# Fitting an antibody Fv to the aromatic face of a GYF domain

The surface covered by this antibody was a small sheet rich in aromatic side chains, flanked by loops bearing acidic residues. It belonged to a GYF domain-containing protein from Actinomycetota, and the sequence may represent just one domain of that protein.

Target: MDEPARWYHLQGEDQHGPLDLDTMRRLVLHGTVRPDTYVWADGMPDWLPAGEVPAVTPPADLRGRLDHWR

Starting Fv: VH: EVQLVESGGGLVQPGGSLRLSCAASGYTYKLNIDNWVRQAPGKGLEWVGMIIVHDGETRYNQKFKDRFTISVDKSKNTLYLQMNSLRAEDTAVYYCARKPLLPGLKGIQYWGQGTLVTVSS VL: DIQMTQSPSSLSASVGDRVTITCRASKTIDDDLAWYQQKPGKAPKLLIYSASTLQSGVPSRFSGSGSGTDFTLTISSLQPEDFATYYCQQDTKDPSTFGQGTKVEIK

Predicted starting complex, target first:
């Protein structure tokens, strides 16, 4: 797997992590990590909104069904 | 990448005031801590204080808290140091310095060239 | 305040020498220790953070070690461009503090 092993997200000003990728993806599906939630992992130059990070973005066929992921 | 340029240094009499500016340009990280660090001629580095750019929270070396104030204008990407009741011992080169907040990166990454403040009669 | 004490205050060395600089914190700072290089008339440059992590672009002859209160910066084979003053810094507790500096000069 080419994706980083350690992920972080921001809740307001609070940094959460490290989390593995599976846990991050579960938080996305749960609604804790939203499209505008900033995330970071090793190799990323800066924090980015989760909606701009393919590794944690829900598959296209699910995005329309997730109320929190518009 | 990130460039920091200080300005506002100069000669000031004891008891005077001076405001230093630090203009940041280039890439702007999402989260930053911006610092002022000073160095008296021939002496070592001394931390003055810092500001968390996102929320405006400041911390000071208590030695300066009553006389020096750090602020930021986010719209201009500019850091300020207001210095009041200046004394001869405040004579130093003042550096602004930026620490991006990333989980895998520590230390103060980016430094300006410094601006000289001379406090003398 | 956490005092950072560097040793030695200055040293003279030749190109190719192994140079060791120590930094002692008056209280534990775990591994939250950075090393900076400063040349005359220039701003400091970050070399090492988290005690042992080399900053991008810094030559591999620089290394750091230690945790708690005792830390070491090592230059394995001194080069002409390494003659400078070196500072350690803790940023665990306010106020952040620097060591007094170690000047490395040509012998």
């Amino acid at each position: 797997m080419d994706e980083p092993a350690r992920w972080y997200h921001l809740q307001g000003e609070d940094q959460h992590g490290p989390l593995d990728l599976d846990t991050m993806r579960r938080l996305v599906l749960h609604g804790t990590v939203r499209p505008d939630t900033y995330v970071w992992a090793d190799g990323m130059p800066d924090w980015l909104p989760a909606g701009e990070v393919p590794a944690v973005t829900p598959p296209a066929d699910l995005r329309g069904r997730l109320d929190h992921w518009r | 990448e990130v460039q920091l340029v200080e300005s506002g240094g100069g000669l000031v009499q004891p008891g005077g005031s001076l405001r230093l500016s630090c203009a940041a340009s280039g890439y702007t990280y999402k989260l930053n801590i911006d610092n002022w660090v000073r160095q008296a001629p021939g002496k070592g580095l001394e931390w003055v204080g810092m500001i968390i750019v996102h929320d405006g929270e400041t911390r000071y070396n208590q030695k300066f808290k009553d006389r020096f104030t750090i602020s930021v204008d986010k719209s201009k990407n500019t850091l300020y140091l207001q210095m009041n009741s200046l004394r001869a011992e405040d004579t130093a080169v003042y550096y602004c310095a930026r620490k991006p907040l990333l989980p895998g990166l520590k230390g103060i990454q980016y430094w300006g060239q410094g601006t000289l403040v001379t406090v003398s009669s | 305040d956490i005092q950072m004490t560097q040793s030695p205050s200055s040293l003279s060395a030749s190109v190719g020498d192994r140079v060791t600089i120590t930094c002692r914190a008056s209280k534990t700072i775990d591994d939250d220790l950075a090393w900076y290089q400063q040349k005359p008339g220039k701003a400091p440059k970050l070399l090492i953070y988290s005690a042992s992590t080399l900053q991008s672009g810094v030559p591999s002859r620089f290394s750091g070690s230690g945790s708690g209160t005792d830390f070491t910066l090592t230059i394995s084979s001194l080069q002409p461009e390494d003659f400078a003053t070196y500072y350690c810094q803790q940023d665990t507790k306010d106020p952040s503090t620097f060591g007094q500096g170690t000047k490395v000069e040509i012998k």

All structures and binding changes here were computed rather than measured, and reflect how a structure prediction model judged each variant's interface. Numbering runs sequentially along each chain and follows no antibody scheme.

In the starting model, the heavy chain made the contacts. In CDR-H1, Tyr27, Tyr29 and Lys30 gathered around target Asp46, with Lys30 also lying against target Tyr38 and Trp47, and Leu31 against target Leu10. CDR-H2 placed His54 and Asp55 beside target Glu13. In CDR-H3, Leu101 made a backbone hydrogen bond to target Trp47, while Leu102 and Pro103 covered target Trp40 and Trp47, the proline also reaching target Tyr8.

## Variant 1

Heavy p.Thr28Val + p.Leu101Ile was expected to enhance affinity, and became the running best. Heavy position 28 only grazed target Asp46 with either side chain, and heavy Ile101 kept the backbone hydrogen bond to target Trp47. These unchanged contacts did not explain the gain.

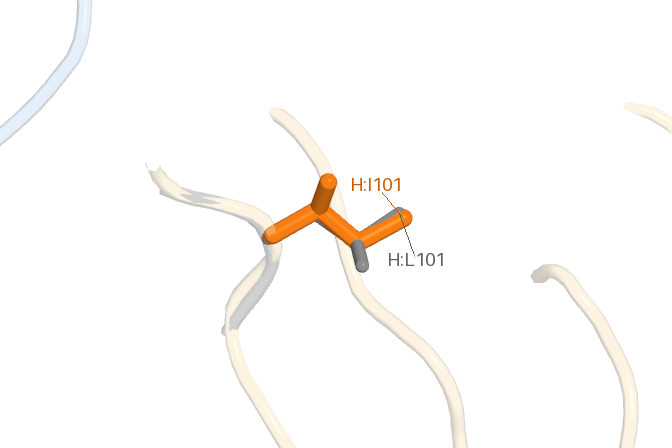
Heavy p.Leu101Ile is shown with the old side chain gray and the new one orange; target residues, blue in close-ups, are too distant to be drawn here. The close-ups each come from a single predicted structure, whose polar contacts are dashed; the discussion ignores those that don't recur across predictions.

## Variant 2

With heavy p.Lys30Arg + p.Ile52Leu + p.Ile101Asn and light p.Pro95Thr, the modelled interaction got stronger. Heavy Arg30 preserved the lysine's contacts and added packing against target Asp46, a suitable neighbour for a long, positive side chain. Heavy Leu52 in CDR-H2 reached target Glu13, where isoleucine had made no lasting contact. Heavy Asn101 retained the bond to target Trp47 and added backbone and side-chain hydrogen bonds to target Gln15.

Light position 95 stayed off the interface, while heavy Tyr29 and His54 lost their packing against target Asp46 and Glu13, respectively. No mutation could be credited alone, and all four were carried forward.

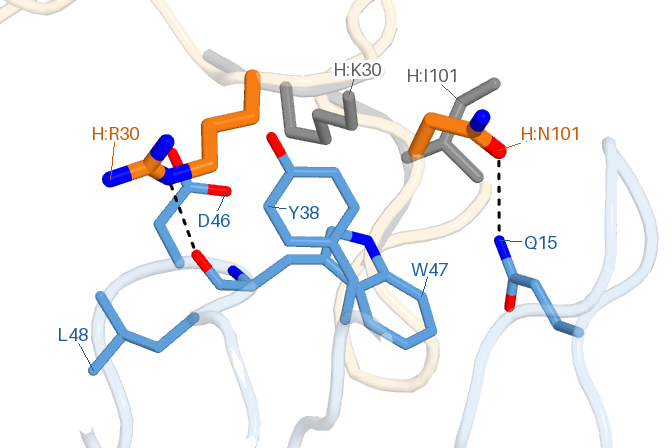
Heavy p.Lys30Arg + p.Ile101Asn is shown with target Gln15, Tyr38, Asp46 and Trp47.

## Variant 3

Heavy p.Leu31Thr + p.Asp55Leu + p.Glu57Asp + p.Gly104Leu left predicted affinity about the same, so the running best stood. Heavy Thr31 gave up target Leu10 but stayed against target Trp47 and hydrogen-bonded to it. Heavy Leu55 replaced a repulsion from target Glu13 with packing against that residue and target Gly12, and heavy Leu104 reached target Trp40 and Asp42, where glycine had only skimmed the tryptophan.

Target Glu13 gained a salt bridge with heavy Arg59, but still faced an acid at heavy position 57 and now also light Asp94. Heavy Leu102 lost contact with target Trp40. The gains and losses may have cancelled.

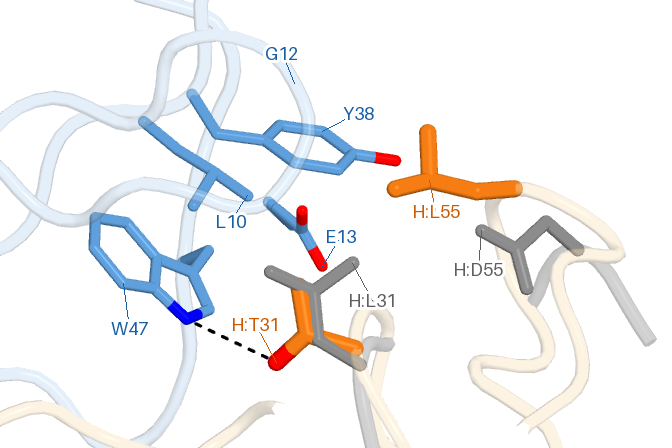
Heavy p.Leu31Thr + p.Asp55Leu is shown with target Leu10, Gly12, Glu13 and Trp47.

## Variant 4

Heavy p.Leu31Val + p.Lys99Leu + p.Asn101Leu + p.Lys106Glu was expected to be a much weaker binder and was discarded. Heavy Val31 added target Tyr38 to the leucine's partners, target Leu10 and Trp47. Heavy Leu101 kept the backbone bonds and met target Glu13, but lost the side-chain bond to target Gln15. Heavy position 99 remained out of contact, and heavy position 106 lost its faint touch on target Gln15. CDR-H2 actually gained contacts with target Leu10 and Gly12, so the contacts gave no clear reason for so large a drop.

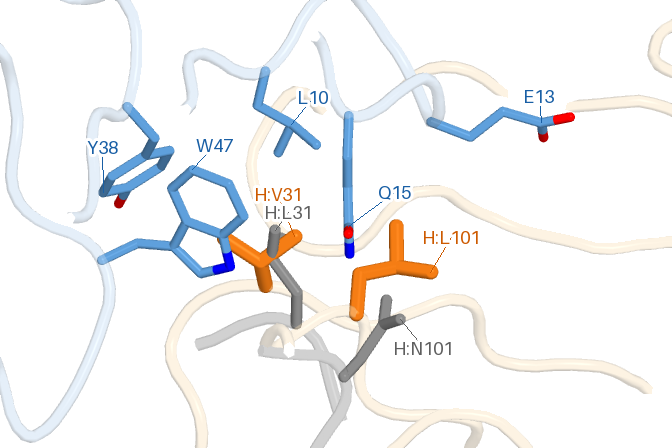
Heavy p.Leu31Val + p.Asn101Leu is shown with target Leu10, Glu13, Gln15, Tyr38 and Trp47.

## Variant 5

Heavy p.Leu31Pro + p.Asp55Thr was expected to reduce affinity sharply, leaving the running best in place. Heavy Pro31 kept the leucine's partners and added target Tyr38. Heavy Thr55 removed a negative charge near target Glu13 and only brushed that loop. Neither change looked harmful from its contacts. Proline may have strained the CDR-H1 backbone, although it was not tested alone.

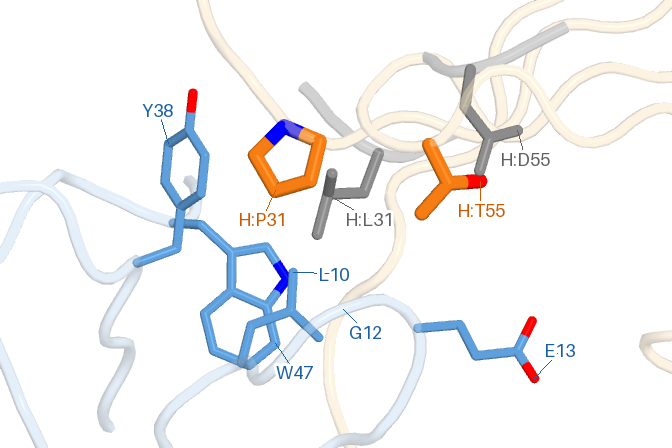
Heavy p.Leu31Pro + p.Asp55Thr is shown with target Leu10, Glu13, Tyr38 and Trp47.

## Variant 6

After heavy p.Arg30Pro + p.Arg59Tyr and light p.Lys93Leu, the modelled interaction got far weaker, and the variant was dropped. The Fv could not be placed reliably, so its new contacts were unknown. In the running best, heavy Arg30 had spanned target Tyr38, Asp46 and Trp47, light Lys93 in CDR-L3 had formed a salt bridge with target Asp14, and heavy Arg59 had lacked a stable partner. Removing positive charges opposite an acidic surface plausibly hurt, as might losing the long side chain at heavy position 30.

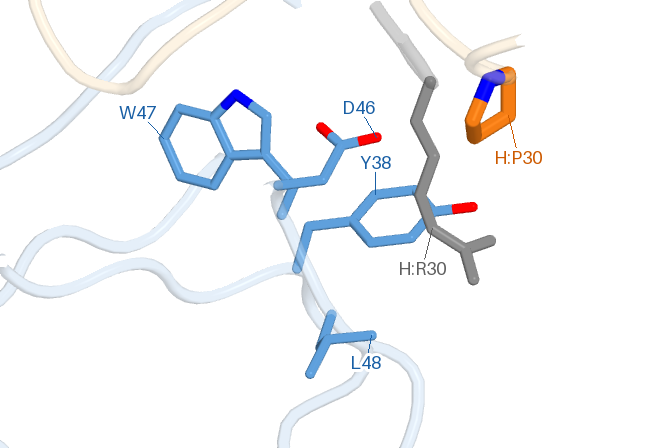
Heavy p.Arg30Pro, with the variant laid onto the earlier design's pose, is shown beside target Tyr38, Asp46 and Trp47.

## Variant 7

Heavy p.Val28Thr + p.Leu31Ala + p.Asn32Ser + p.Asn101Ile was expected to be a stronger binder and became the running best. Heavy Ile101 traded hydrogen bonds to target Gln15 for packing across target Leu10, Glu13 and Gln15, keeping its backbone bond to target Trp47. Heavy Ala31 only skimmed the surface that leucine had covered, while heavy positions 28 and 32 remained peripheral.

In CDR-H2, His54 now lay against target Leu10 and hydrogen-bonded to the backbone of target Gly12, which heavy Leu52 also reached. The repulsion between heavy Asp55 and target Glu13 disappeared. Isoleucine had not packed this way in variant 1, suggesting that its fit depended on the surrounding residues.

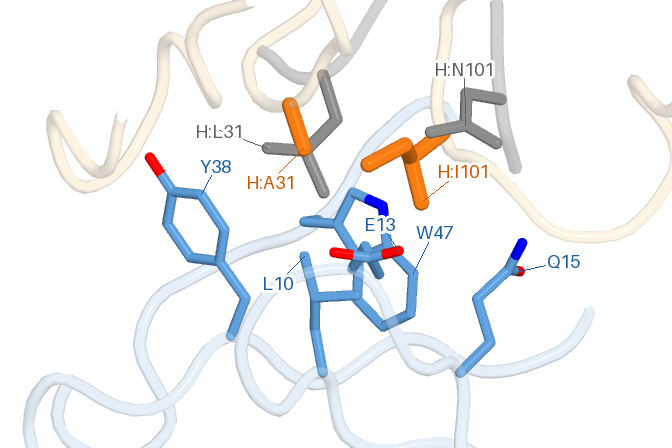
Heavy p.Leu31Ala + p.Asn101Ile is shown with target Leu10, Glu13, Gln15 and Trp47.

## Variant 8

Heavy p.Tyr27Val + p.Ile101Met + p.Leu102Trp was expected to reduce affinity greatly and was not kept. Heavy Val27 lost the tyrosine's hydrogen bond to target Asp46. Heavy Met101 shifted its packing from target Glu13 and Gln15 toward target Trp47, though it gained a backbone bond to the glutamine. Heavy Trp102 left target Trp47 and reached target Pro45, and heavy Arg30 lost a hydrogen bond to the target Trp47 backbone. Despite added contacts elsewhere, the larger CDR-H3 tip may have fitted the aromatic surface less well.

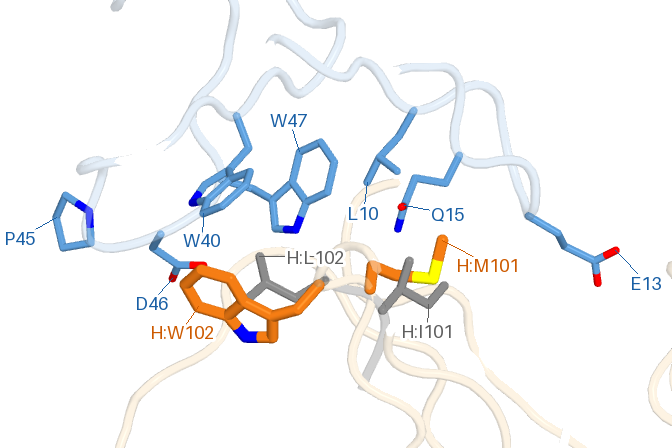
Heavy p.Ile101Met + p.Leu102Trp is shown with target Leu10, Gln15, Trp40, Pro45 and Trp47.

## Variant 9

Heavy p.Tyr27Asp + p.Ile101Arg + p.Pro103Phe made the modelled interaction much weaker, and the running best held. No trustworthy arrangement of the complex emerged. Heavy Pro103 had nestled among target Tyr8, Gln15, Trp40 and Trp47, where phenylalanine may have been too bulky. The other mutations put a charge in place of heavy Ile101's nonpolar packing and an acid in place of heavy Tyr27's bond to target Asp46, and either could have contributed.

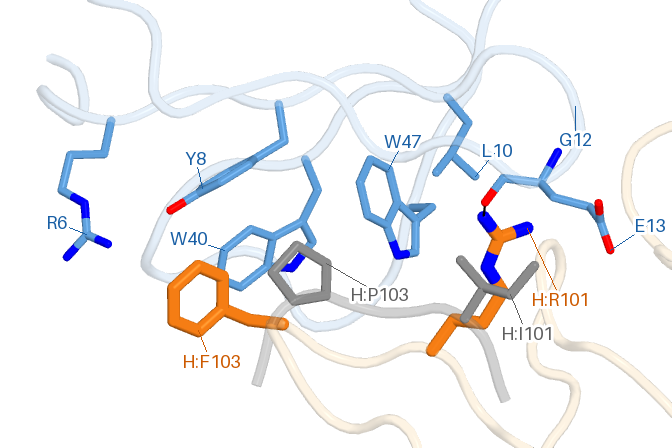
Heavy p.Ile101Arg + p.Pro103Phe is shown with target Tyr8, Leu10, Glu13, Trp40 and Trp47.

## Variant 10

Heavy p.Tyr29Asn + p.Ile33Lys + p.Asp55Thr + p.Pro103Asp was expected to be a far weaker binder and was set aside. Heavy Asp103 lost all the proline's packing and made only a backbone hydrogen bond to target Gln15. A carboxylate was probably a poor match for the surrounding aromatic rings.

Heavy Lys33 turned a marginal contact with target Glu13 into a salt bridge, but heavy Arg59 lost its own bridge to that residue. Heavy Arg30 also lost its bond to the target Trp47 backbone, and heavy Leu102 left target Asp46. Heavy positions 29 and 55 made little contact before or after.

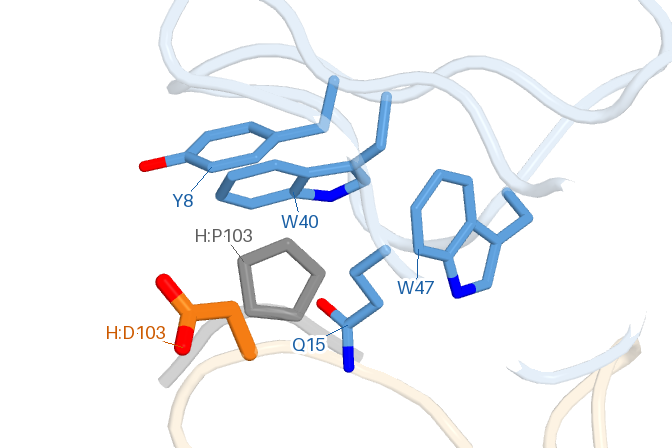
Heavy p.Pro103Asp is shown with target Tyr8, Gln15, Trp40 and Trp47.

## Variant 11

With heavy p.Tyr27Asn + p.Thr28Arg + p.Leu52Lys + p.Ile101Gln, the modelled interaction got much weaker, and nothing was carried forward. The Fv shifted on the target. Heavy Gln101 kept only the backbone bond to target Trp47, and heavy Lys52 lost the leucine's hold on target Gly12 and Glu13. Heavy Asn27 bonded to the target Pro45 backbone instead of target Asp46, which heavy Arg28 hardly reached. Heavy Arg30 and His54 also lost contacts. Polar replacements for the aliphatic residues may have unseated the loops.

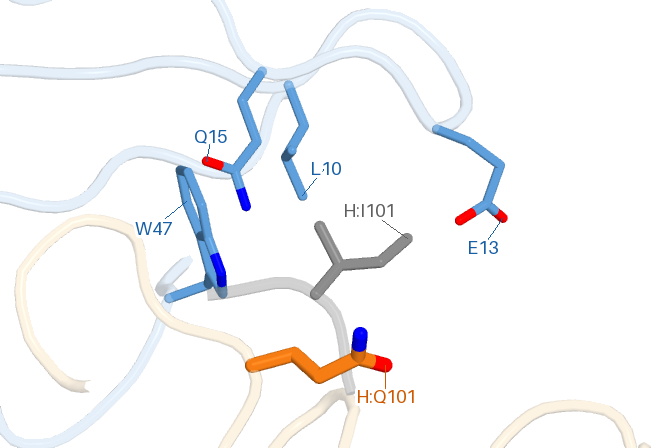
Heavy p.Ile101Gln is shown with target Leu10, Glu13, Gln15 and Trp47.

## Variant 12

Heavy p.His54Leu + p.Pro103Ile was expected to reduce affinity severely, so the running best was unchanged. The placement was too uncertain to read contacts from. Leucine could not reproduce heavy His54's side-chain hydrogen bond to target Gly12, and isoleucine lacked the compact ring that heavy Pro103 had set against the target's aromatics. Either loss might have been responsible.

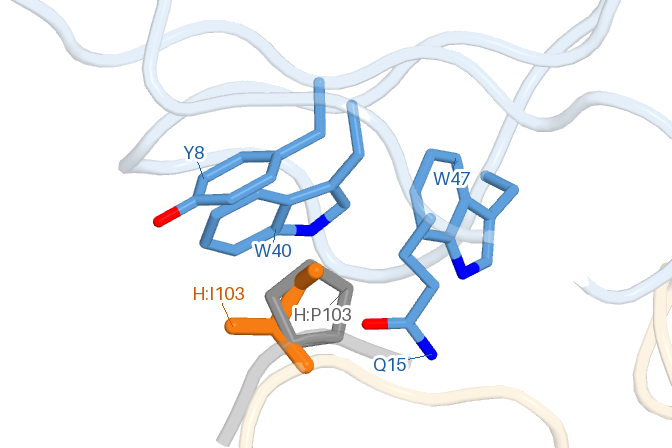
Heavy p.Pro103Ile is shown with target Tyr8, Gln15, Trp40 and Trp47.

## Variant 13

Heavy p.Tyr27Ala + p.Lys106Glu + p.Gln109Leu was expected to enhance affinity and took over as the running best. Heavy Ala27 gave up the hydrogen bond to target Asp46, which was evidently dispensable here. Heavy Glu106 just brushed target Gln15, where lysine had made no lasting contact, and heavy position 109 stayed clear of the target. Heavy Leu102 gained a backbone hydrogen bond to target Gln15, so the benefit may have come indirectly, through the seating of CDR-H3.

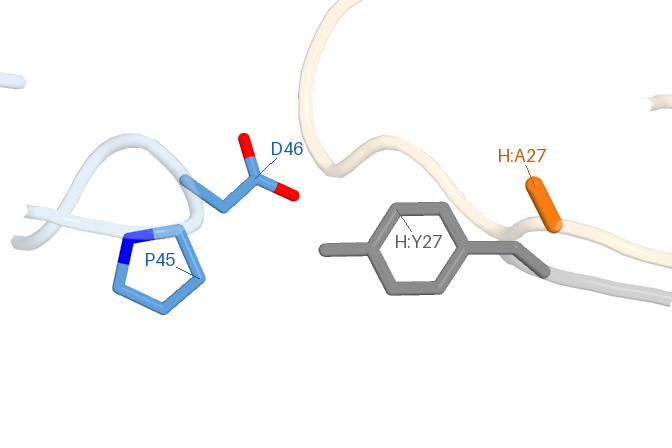
Heavy p.Tyr27Ala is shown with target Pro45 and Asp46.

## Variant 14

For heavy p.Tyr29Trp + p.Arg30Lys + p.Ile33Leu + p.Asp55Thr, the modelled interaction was essentially unchanged, and the running best was retained. Heavy Lys30 reproduced the arginine's contacts, and heavy Trp29 stayed as marginal to target Asp46 as tyrosine had been. Heavy Leu33 loosened the contact with target Glu13, and heavy Thr55 lost a glancing touch on target Gly12. Its tolerance here hinted that this threonine was not the main problem in variants 5 and 10.

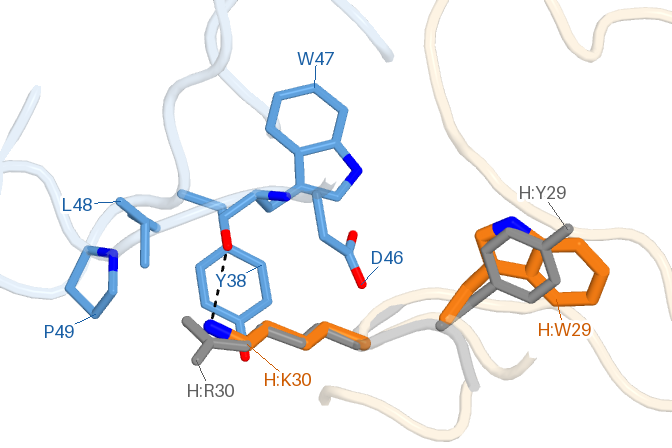
Heavy p.Tyr29Trp + p.Arg30Lys is shown with target Tyr38, Asp46, Trp47 and Pro49.

## Variant 15

Heavy p.His54Asn + p.Leu102Pro was expected to be a much weaker binder and was rejected. The model found no dependable way to seat it. Heavy His54 had rested against target Leu10 and Tyr38 while bonding to target Gly12. Heavy Leu102 had covered target Trp40, Asp46 and Trp47, with a backbone bond to target Gln15. Asparagine offered less packing surface, and proline, lacking a backbone NH, may have reshaped CDR-H3, but their effects could not be separated.

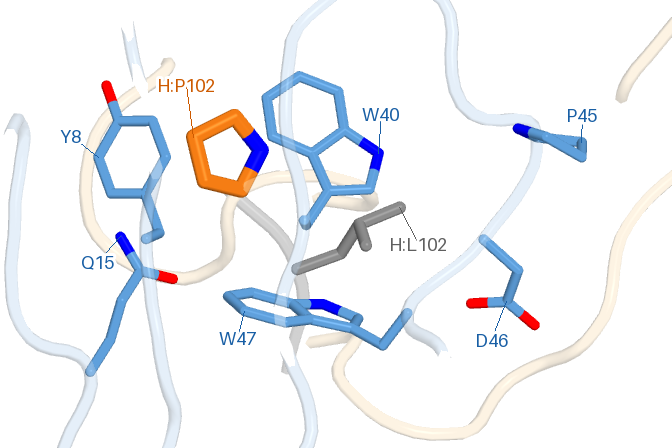
Heavy p.Leu102Pro is shown with target Gln15, Trp40, Asp46 and Trp47.

## The final design and what the target favored

Variant 13 was the overall best, with a confidently modelled interface, and was expected to be a far stronger binder than the starting Fv. It carried heavy p.Tyr27Ala + p.Lys30Arg + p.Leu31Ala + p.Asn32Ser + p.Ile52Leu + p.Leu101Ile + p.Lys106Glu + p.Gln109Leu and light p.Pro95Thr.

Final Fv: VH: EVQLVESGGGLVQPGGSLRLSCAASGATYRASIDNWVRQAPGKGLEWVGMILVHDGETRYNQKFKDRFTISVDKSKNTLYLQMNSLRAEDTAVYYCARKPILPGLEGILYWGQGTLVTVSS VL: DIQMTQSPSSLSASVGDRVTITCRASKTIDDDLAWYQQKPGKAPKLLIYSASTLQSGVPSRFSGSGSGTDFTLTISSLQPEDFATYYCQQDTKDTSTFGQGTKVEIK

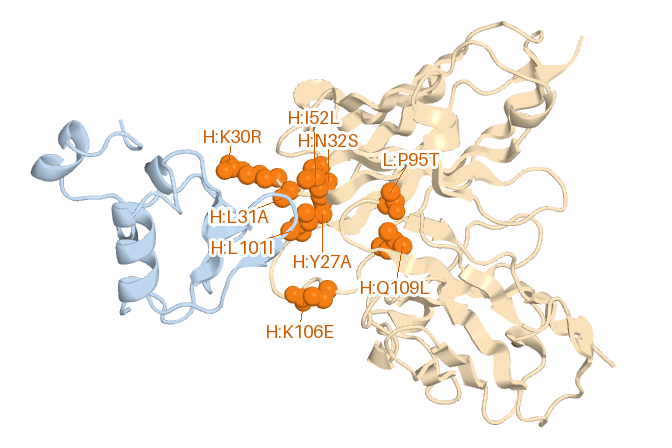
The whole final complex is shown with the target pale blue, the binder pale orange and the side chains that differ from the start as orange spheres.

The predictions favored a compact, nonpolar CDR-H3 tip, with heavy Ile101 against target Leu10, heavy Leu102 and Pro103 over target Trp40 and Trp47, and backbone hydrogen bonds to target Gln15 and Trp47. Asparagine also served at heavy position 101 in an earlier setting. In CDR-H1, they favored a long, positive side chain at position 30, arginine or lysine, beside target Tyr38 and Asp46, while alanine sufficed at heavy positions 27 and 31. Around the target's Gly12 and Glu13 loop, they favored aliphatic heavy Ile33 and Leu52 and the hydrogen-bonding ring of heavy His54, with heavy Arg59 and light Lys93 pairing with target Glu13 and Asp14.

Because mutations always came in groups, the cautions are inferences. Every variant that replaced heavy His54, Leu102 or Pro103 was predicted to bind far more weakly. The predictions also argued against proline at heavy positions 30 and 31, charge at heavy position 52, long polar side chains at heavy position 101, and removing the positive residues that faced the target's acidic rim.